An asparagine on a short loop lies at the heart of this site on an acyl-CoA thioesterase from Hyphomicrobiales, with arginines nearby on a strand and a helix. The binder is an antibody Fv. Every structure described here, and every gain, loss or absence of change, is a computational estimate rather than a measurement.

Target sequence: MTVTTERPSRDAFPAKTIQTLRYNDMDTAGHVNNAVYATLFEAGRVPLLYNPEQEMPPAGCHFSIVRLTINFLAETTWPGEVTIGTAVTRIGNSSADLFQAIFDGDRCCATAENVIVLTDSTTRKSTKLPDHARAWLQTLMLQEQG

Starting design: VH: QVQLQESGPGLVKPSETLSLTCTVSGFSLTKYDLHWVRQAPGKGLEWLGVIETTGSPFYNTPFTSRLTISVDTSKNQFSLKLSSVTAADTAVYYCARASSLYSDHWGQGTLVTVSS VL: EIVLTQSPDFQSVTPKEKVTITCRASQSVYTLLHWYQQKPDQSPKLLIKHASTLLSGIPSRFSGSGSGTDFTLTINSLEAEDAATYYCQQTGTSDYTFGQGTKLEIK

The predicted pose of the binder on its target:
């Protein structure tokens, strides 16, 4: 089974981030506003990509998001918490693909596909992932489910 | 069905440019990095370089001055050009795809002989 | 450059024996080491990714272990079809390298 845009299992994700929903996250219909999902997905990426213990981002570099695709699958409402699962699905020389999902309990409400690129902050060009960054991203690979 | 097939001239004269094409099918060029690896007769494998899904090429350090890897997504092809060849560049050349640093599908390889 | 040194260079083995091939890296490559099998006149075939993860369709007699600098490929109960050259590859640095190869022949 490949990673898909349908409804992945919560347990497939090596990294999980809990976010408390806010009343201001709701639209007038009483559901989490679609734009808020991008912010929730970002909250799931930050602990992985901005992790000082892992020297992430590498010195002199930052991560650029070059593509983000969100699929909205089910509605979620305040009050409560959601869990953002984050995993790596591909590691390249300077880039990586991430797959994320947002769960209300065990119900998958949204998925996201991301492409990130390590960028030298001075030259503003893509740069090769250093050894420790490759190793860190490898620990975050999506678990195969079949 | 994933398929990669190398093609190009089997004989190249010293000091000229070796030029190879890999034609691919059965997968999206936007989802996989594409590699070139070579193997001199009776020797081991040597990684040459990669072109990533973003279009960025990266070359093994000894080849940075001579090697160009490019992709033509409209033709499902990517290519290798190695300039200023010598007899040491005689090898079987493989193209391969990678989803995450390791190469899970390889072409059958094509022998290129550098000889005057 | 990371140098990968395999041992042995060559081994002649009897079917059903256990075979152990080692790969030593000149510096840590974490778990970013992969094993390939190459039969005569064929392209390499990936057996094991990330030191120990066996690819789908590869017989369970193959296994891998290790991290850092010392890695092992094991074939439990060798079969005749396993006669081949085996290569380790590291992708822990940006210049990927292969070991020199280990050739297995059947006695």

Binder residues carry H: for the heavy chain or L: for the light chain, and target residues have no prefix. Numbering is sequential along each chain and follows no antibody scheme.

In the starting model, H:Glu52 hydrogen-bonds to the loop at Asn93 and Ser94, and H:Asp33 forms a salt bridge with Arg90. L:Tyr30 and L:Leu32 rest against the helix bearing Asp131, Arg134, Ala135 and Gln138. Each trial is compared with the baseline, the best design up to that point.

## Trial 1: Both CDR3 loops

Once H:Ser99 to Arg, H:Leu101 to Phe and L:Gly92 to Asp are introduced, the predicted interaction weakens greatly, and the baseline stands. Originally, H:Leu101 lies against Ile91 and Gly92, while H:Ser99 and L:Gly92 only graze the target. The variant cannot be placed reliably, so its contacts are unknown. All three mutations add bulk, which makes crowding a plausible cause.

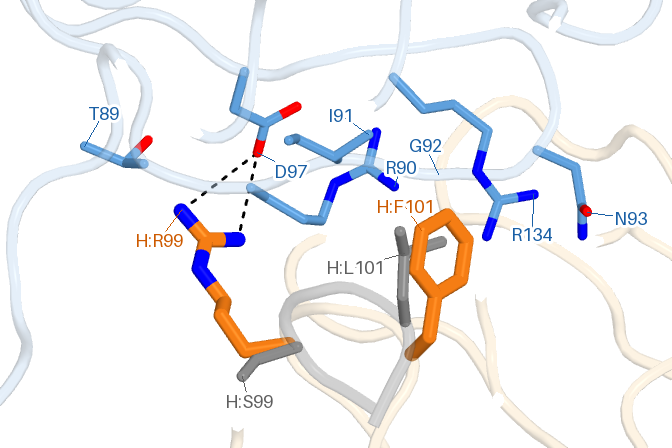
H:Leu101 to Phe and H:Ser99 to Arg near Arg90, Ile91 and Gly92, with old side chains gray, new ones orange and target residues blue. Each close-up shows one of several predicted models, with close polar atoms joined by dashes; the text follows the consensus of the predictions, so the two can differ.

## Trial 2: H:Thr54

The model indicates that H:Thr54 to Ile leaves the interface about as strong as before, and the mutation is not kept. Threonine skims Ser95 and Val117, whereas isoleucine makes a hydrophobic contact with Val117. The backbone hydrogen bond between H:Leu101 and Ile91 disappears, perhaps offsetting that gain.

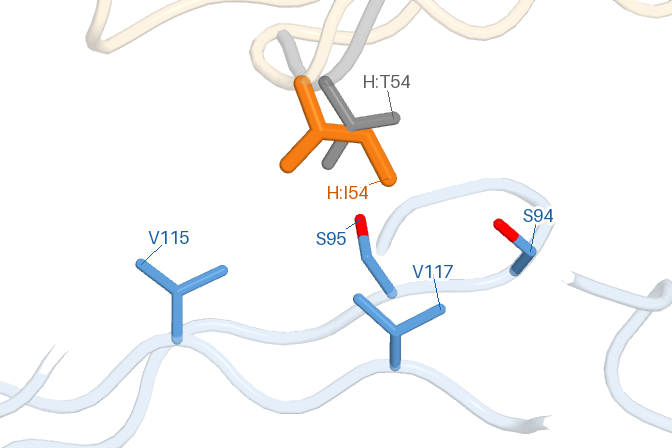
H:Thr54 to Ile beside Ser95, Val115 and Val117.

## Trial 3: L:Leu32 and L:Asp95

When L:Leu32 to Val and L:Asp95 to Thr are modeled, the complex is strongly destabilized, and both are discarded. The leucine sits against Arg134 and Gln138, and the aspartate lies at the edge of Lys128. No dependable structure emerges for the variant. Valine may be too short to reach the helix, and the charge near Lys128 may also be missed.

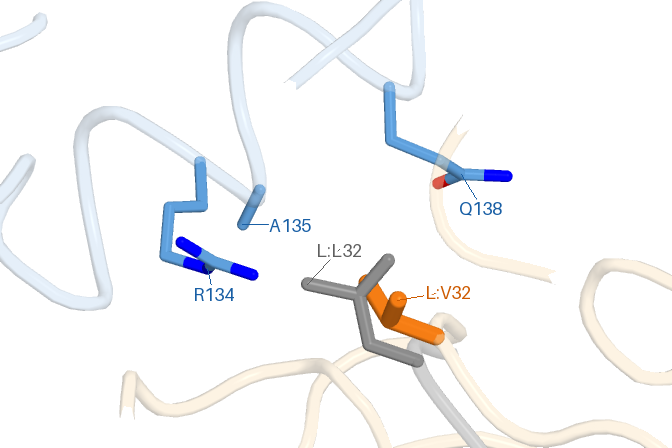
L:Leu32 to Val with Arg134, Ala135 and Gln138.

## Trial 4: H:Val50

Once H:Val50 to Glu is introduced, the computed interaction strengthens, and the variant becomes the baseline. Valine scarcely reaches Asn93, but the longer glutamate lies against it and accepts a hydrogen bond. Giving this amide a polar partner appears to outweigh the loss of the bond from L:Tyr96 to Arg134.

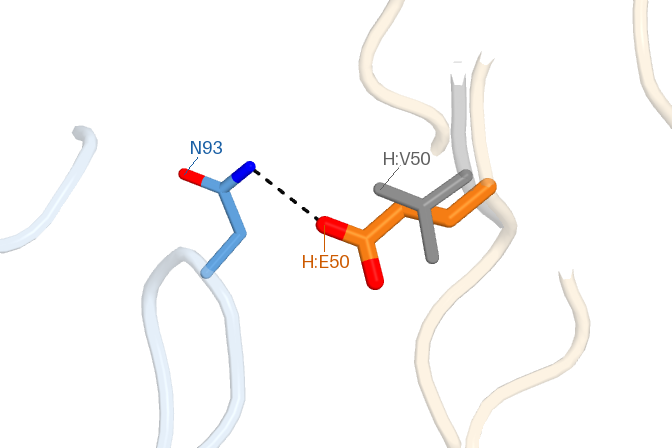
H:Val50 to Glu next to Asn93.

## Trial 5: H:Phe58 and H:Ser99

According to the model, H:Phe58 to His with H:Ser99 to Gly strengthens the interface, and both are carried forward. Histidine keeps the contact with Asn93 but gives up Ser94 and Lys128, and glycine, like serine, only brushes the strand. H:Glu52 gains a hydrogen bond to the Ser95 backbone, while H:Leu101 loses its bond to Ile91. These mixed changes do not clearly explain the gain.

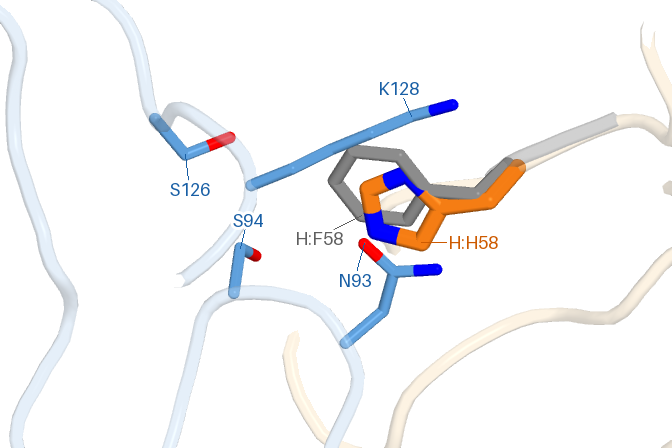
H:Phe58 to His near Asn93, Ser94 and Lys128.

## Trial 6: L:Thr93

When L:Thr93 to Ser is modeled, the stability of the complex is essentially unaffected, and the baseline keeps threonine. Both residues make only marginal contact with Asp131 and Arg134, so the methyl group seems to matter little. Elsewhere, L:Ser94 loses its backbone bond to Asn93 and H:Lys31 approaches the like-charged Arg67, without evident cost.

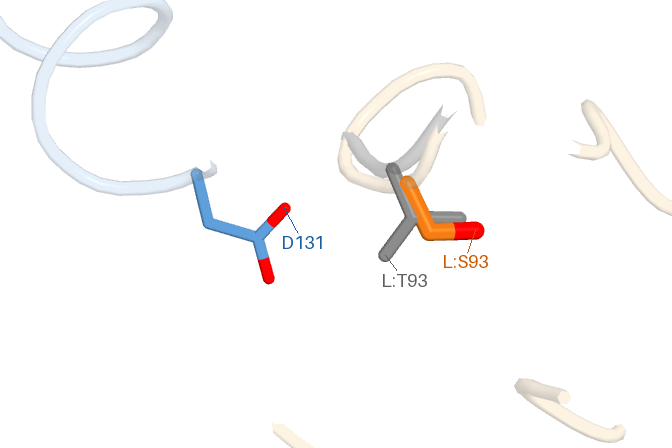
L:Thr93 to Ser beside Asp131.

## Trial 7: L:Leu32 and L:Ser94

Once L:Leu32 to Val and L:Ser94 to Gly are introduced, the predicted interaction weakens, and neither is retained. Leucine touches Gln138, whereas valine makes no lasting contact with the target. Glycine trades the serine's backbone bond to Asn93 and its packing against Lys128 for a backbone bond to Lys128, and H:Glu52 loses contact with Gly92. Reduced packing at either mutated position could account for the decline.

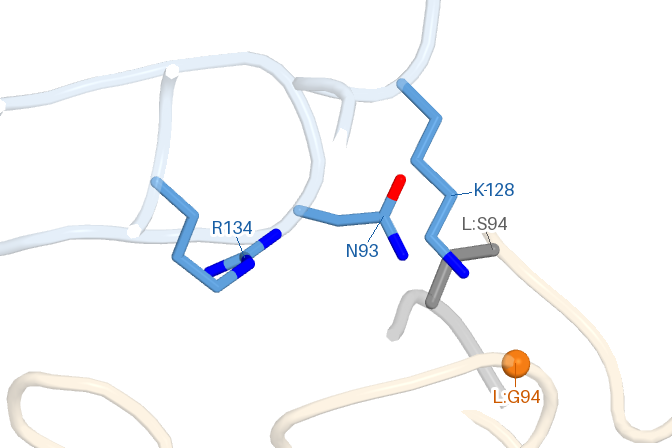
L:Ser94 to Gly among Asn93, Lys128 and Arg134.

## Trial 8: H:His58, L:Leu32 and L:Thr93

The model finds that H:His58 to Phe, L:Leu32 to Ile and L:Thr93 to Ser together strengthen the interface greatly, and all enter the baseline. The restored phenylalanine again covers Ser94 and Lys128 as well as Asn93. Isoleucine extends the helix contact from Gln138 to Arg134 and Ala135, and L:Ser93 hydrogen-bonds to Asp131, which threonine only grazes.

Nearby hydrogen bonds also rearrange. The backbones of H:Gly99 and L:Gly92 engage Ile91 and Arg134 respectively, H:Ser100 switches from Ile91 to Thr89, and L:Ser94 and L:Tyr96 release Asn93. Broader packing on loop and helix is a likely contributor, but no single mutation can be credited.

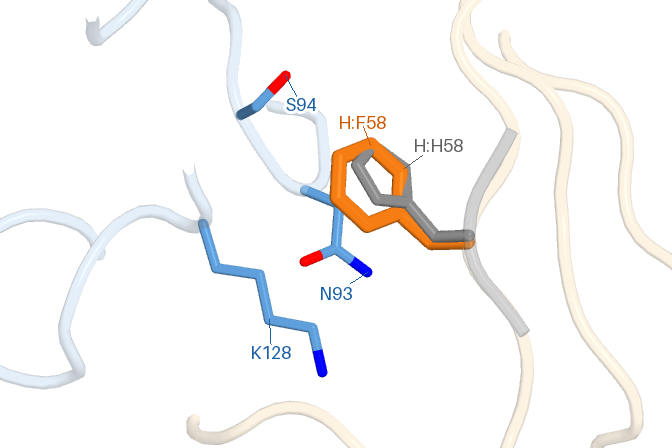
H:His58 to Phe with Asn93, Ser94 and Lys128.

## Trial 9: H:Ser100

When H:Ser100 to Gly is modeled, the complex is about as stable as before, and serine stays. Serine bonds to the Thr89 backbone and rests on Met141, while glycine keeps only a faint contact with the methionine. These side-chain interactions therefore seem dispensable.

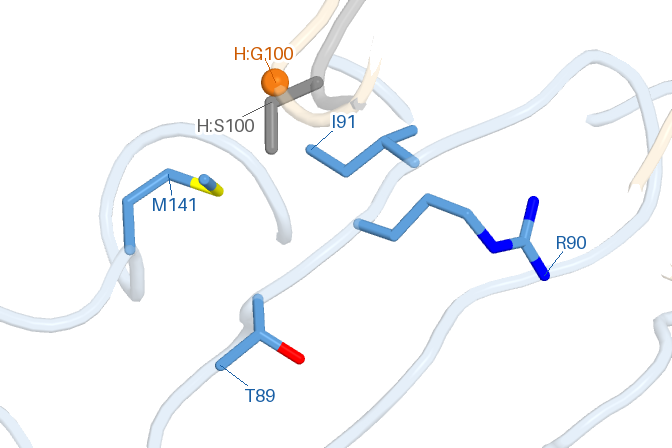
H:Ser100 to Gly near Thr89, Ile91 and Met141.

## Trial 10: H:Phe58 and L:Ile32

Once H:Phe58 to Ser and L:Ile32 to Glu are introduced, the computed interaction weakens sharply, leaving the baseline in place. Of the earlier contacts, serine retains only Asn93 and glutamate only Gln138. CDR-H3 also loses its bonds to Thr89 and Ile91 and its contact with Met141. New hydrogen bonds form elsewhere to Asn93 and Lys128, but they apparently cannot replace the packing of the nonpolar side chains.

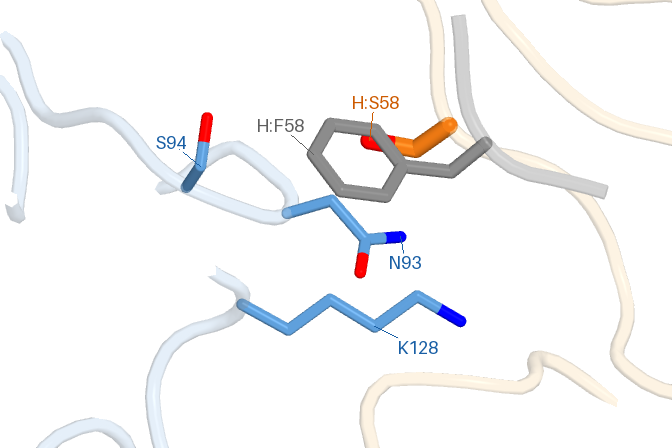
H:Phe58 to Ser beside Asn93, Ser94 and Lys128.

## Trial 11: H:Thr54 and L:Tyr96

In the model, H:Thr54 to Ile with L:Tyr96 to Arg strengthens the interface, and the pair joins the baseline. Isoleucine again settles on Val117. Arginine replaces the tyrosine's hydrogen bond to Arg134 with a close approach of like charges, which is ordinarily unfavorable. Meanwhile, L:Ser94 gains bonds to Asn93 and Arg134 and L:Tyr30 reaches His132, although L:Ser93 loses its bond to Asp131 and L:Asp95 its salt bridge with Lys128.

Since the isoleucine alone is neutral in trial 2, the light-chain rearrangement may contribute. That trial has a different baseline, however, so the credit remains uncertain.

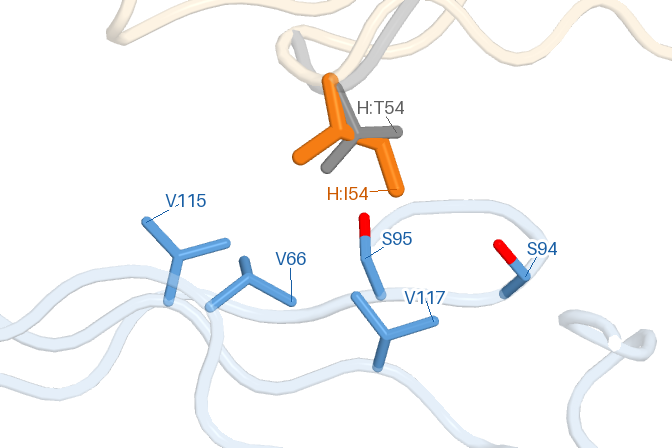
H:Thr54 to Ile near Val66, Ser95, Val115 and Val117.

## Trial 12: L:Ser94 and L:Arg96

When L:Ser94 to Gln and L:Arg96 to Ser are modeled, the complex is severely destabilized, and both are dropped. L:Ser96 removes the like-charge pairing with Arg134 but finds no stable partner. Glutamine forfeits the bonds of L:Ser94 to Asn93 and Arg134 and hardly meets Lys128. Despite some new heavy-chain contacts, CDR-L1 loses His132, Ala135 and Gln138, which suggests that the light chain sits less well on the helix.

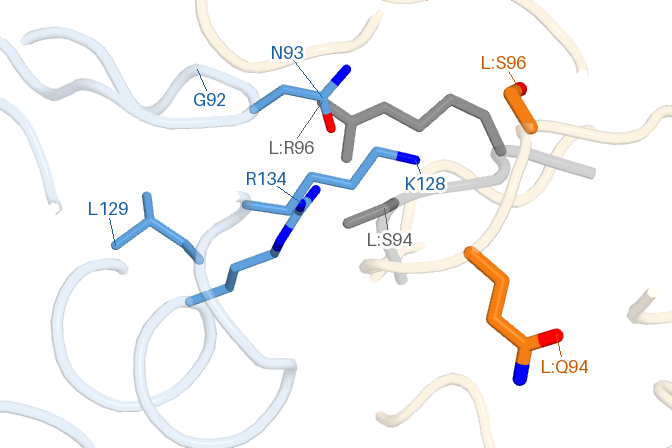
L:Ser94 to Gln and L:Arg96 to Ser with Asn93, Lys128 and Arg134.

## Trial 13: H:Asp33

Once H:Asp33 to Tyr is introduced, the predicted interaction becomes far weaker, so aspartate is retained. It lies against Arg90 and pairs with its positive charge. The variant's placement is too uncertain to yield contacts, but a bulky, neutral ring cannot form that salt bridge and may also crowd the arginine.

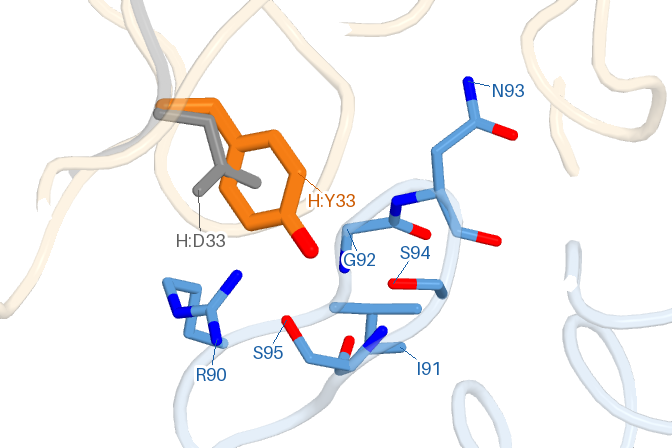
H:Asp33 to Tyr, superimposed on the baseline pose, near Arg90, Ile91 and Gly92.

## Trial 14: L:Ser94

The model indicates that L:Ser94 to Leu weakens the interface greatly, and the baseline is unchanged. Leucine still lies against Lys128 but loses the hydrogen bonds to Asn93 and Arg134. The heavy chain also loses packing on those residues, along with the bond from H:Gly99 to Ile91. Together with the glycine and glutamine variants, this single mutation suggests that the position needs both small size and a hydroxyl group.

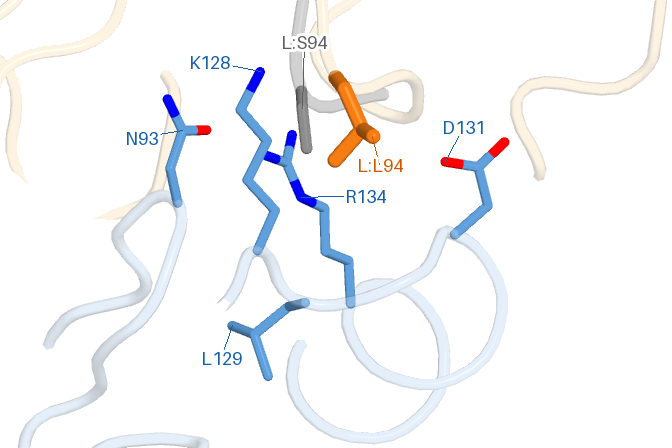
L:Ser94 to Leu among Asn93, Lys128, Asp131 and Arg134.

## Trial 15: L:Tyr30 and L:Ile32

When L:Tyr30 to Arg and L:Ile32 to Leu are modeled, the complex is strongly destabilized, and neither is kept. Arginine holds Ala135 but loses the ring's contacts with Asp131 and His132. Leucine holds Ala135 and Gln138 but loses Arg134. CDR-H2 gains contacts with Asn93 and Ser95, yet the hydrogen bonds of L:Ser94 vanish, so a poorer fit on the helix may spread to CDR-L3.

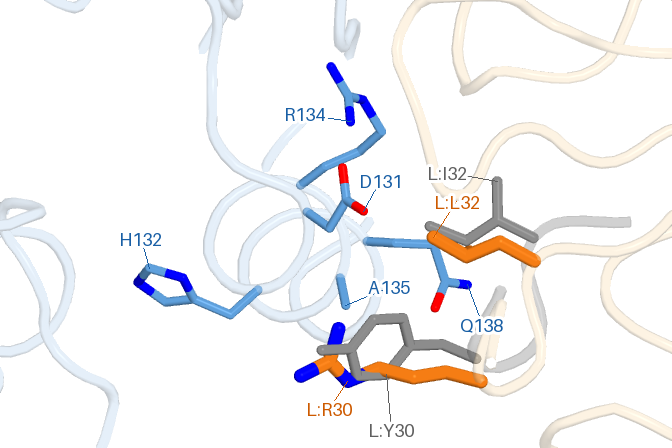
L:Tyr30 to Arg and L:Ile32 to Leu along Asp131, His132, Arg134, Ala135 and Gln138.

## Trial 16: H:Glu52 and H:Gly99

Once H:Glu52 to Tyr and H:Gly99 to Glu are introduced, the computed interaction weakens drastically, and the baseline stands. H:Glu52 bonds to the backbone of Asn93, Ser94 and Ser95 and to the serine hydroxyls, while H:Gly99 pairs with the Ile91 backbone. The model gives no trustworthy arrangement for the variant. Tyrosine probably cannot reproduce the carboxylate's network, and glutamate may not fit beside the strand, but the effects cannot be separated.

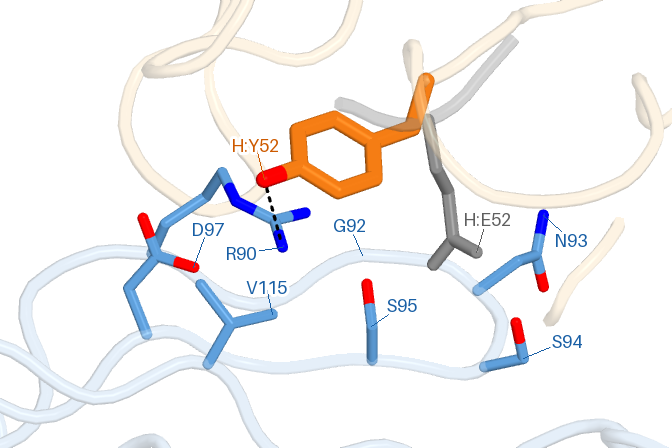
H:Glu52 to Tyr near Gly92, Asn93, Ser94 and Ser95.

## The resulting design

The best design overall comes from trial 11 and is predicted to bind far better than the start. It carries H:Val50 to Glu, H:Thr54 to Ile, H:Ser99 to Gly, L:Leu32 to Ile, L:Thr93 to Ser and L:Tyr96 to Arg. Its interface is modeled with confidence and also includes salt bridges from H:Lys31 to Glu113 and from L:Lys49 to Glu144.

Final design: VH: QVQLQESGPGLVKPSETLSLTCTVSGFSLTKYDLHWVRQAPGKGLEWLGEIETIGSPFYNTPFTSRLTISVDTSKNQFSLKLSSVTAADTAVYYCARAGSLYSDHWGQGTLVTVSS VL: EIVLTQSPDFQSVTPKEKVTITCRASQSVYTILHWYQQKPDQSPKLLIKHASTLLSGIPSRFSGSGSGTDFTLTINSLEAEDAATYYCQQTGSSDRTFGQGTKLEIK

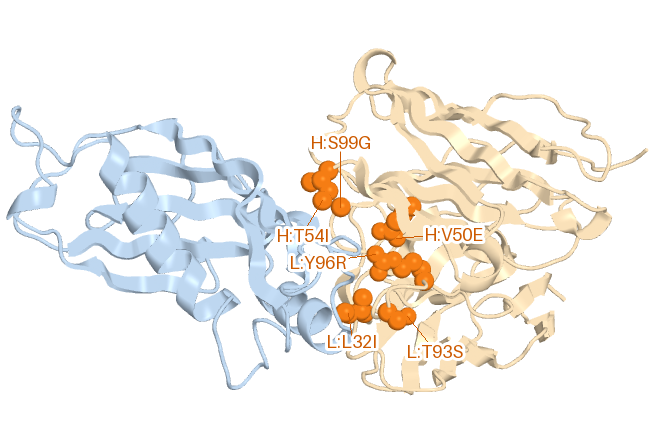
The whole final complex, with the target pale blue, the binder pale orange and side chains that differ from the start as orange spheres.

## What the target asks of a binder

The predictions favor closely fitted polar groups around the Asn93 loop: glutamates at H:50 and H:52, and a serine at L:94 that links Asn93 to Arg134. On the adjoining strand, they favor aspartate at H:33 opposite Arg90 and a very small residue at H:99, whose backbone can meet Ile91. Single mutations support the choices at H:33, H:50 and L:94, while the others rest on combined changes.

Around this polar center, combined trials point to nonpolar packing, with phenylalanine at H:58 over the loop and Lys128, and tyrosine at L:30 and isoleucine at L:32 along the helix. Positions H:54, H:100 and L:93 tolerate the modest changes tried, and the arginine at L:96 offers no general case for pairing like charges. The predictions argue against bulky rings in place of the acids at H:33 and H:52, larger side chains at H:99 or L:94, and short or charged residues at L:32.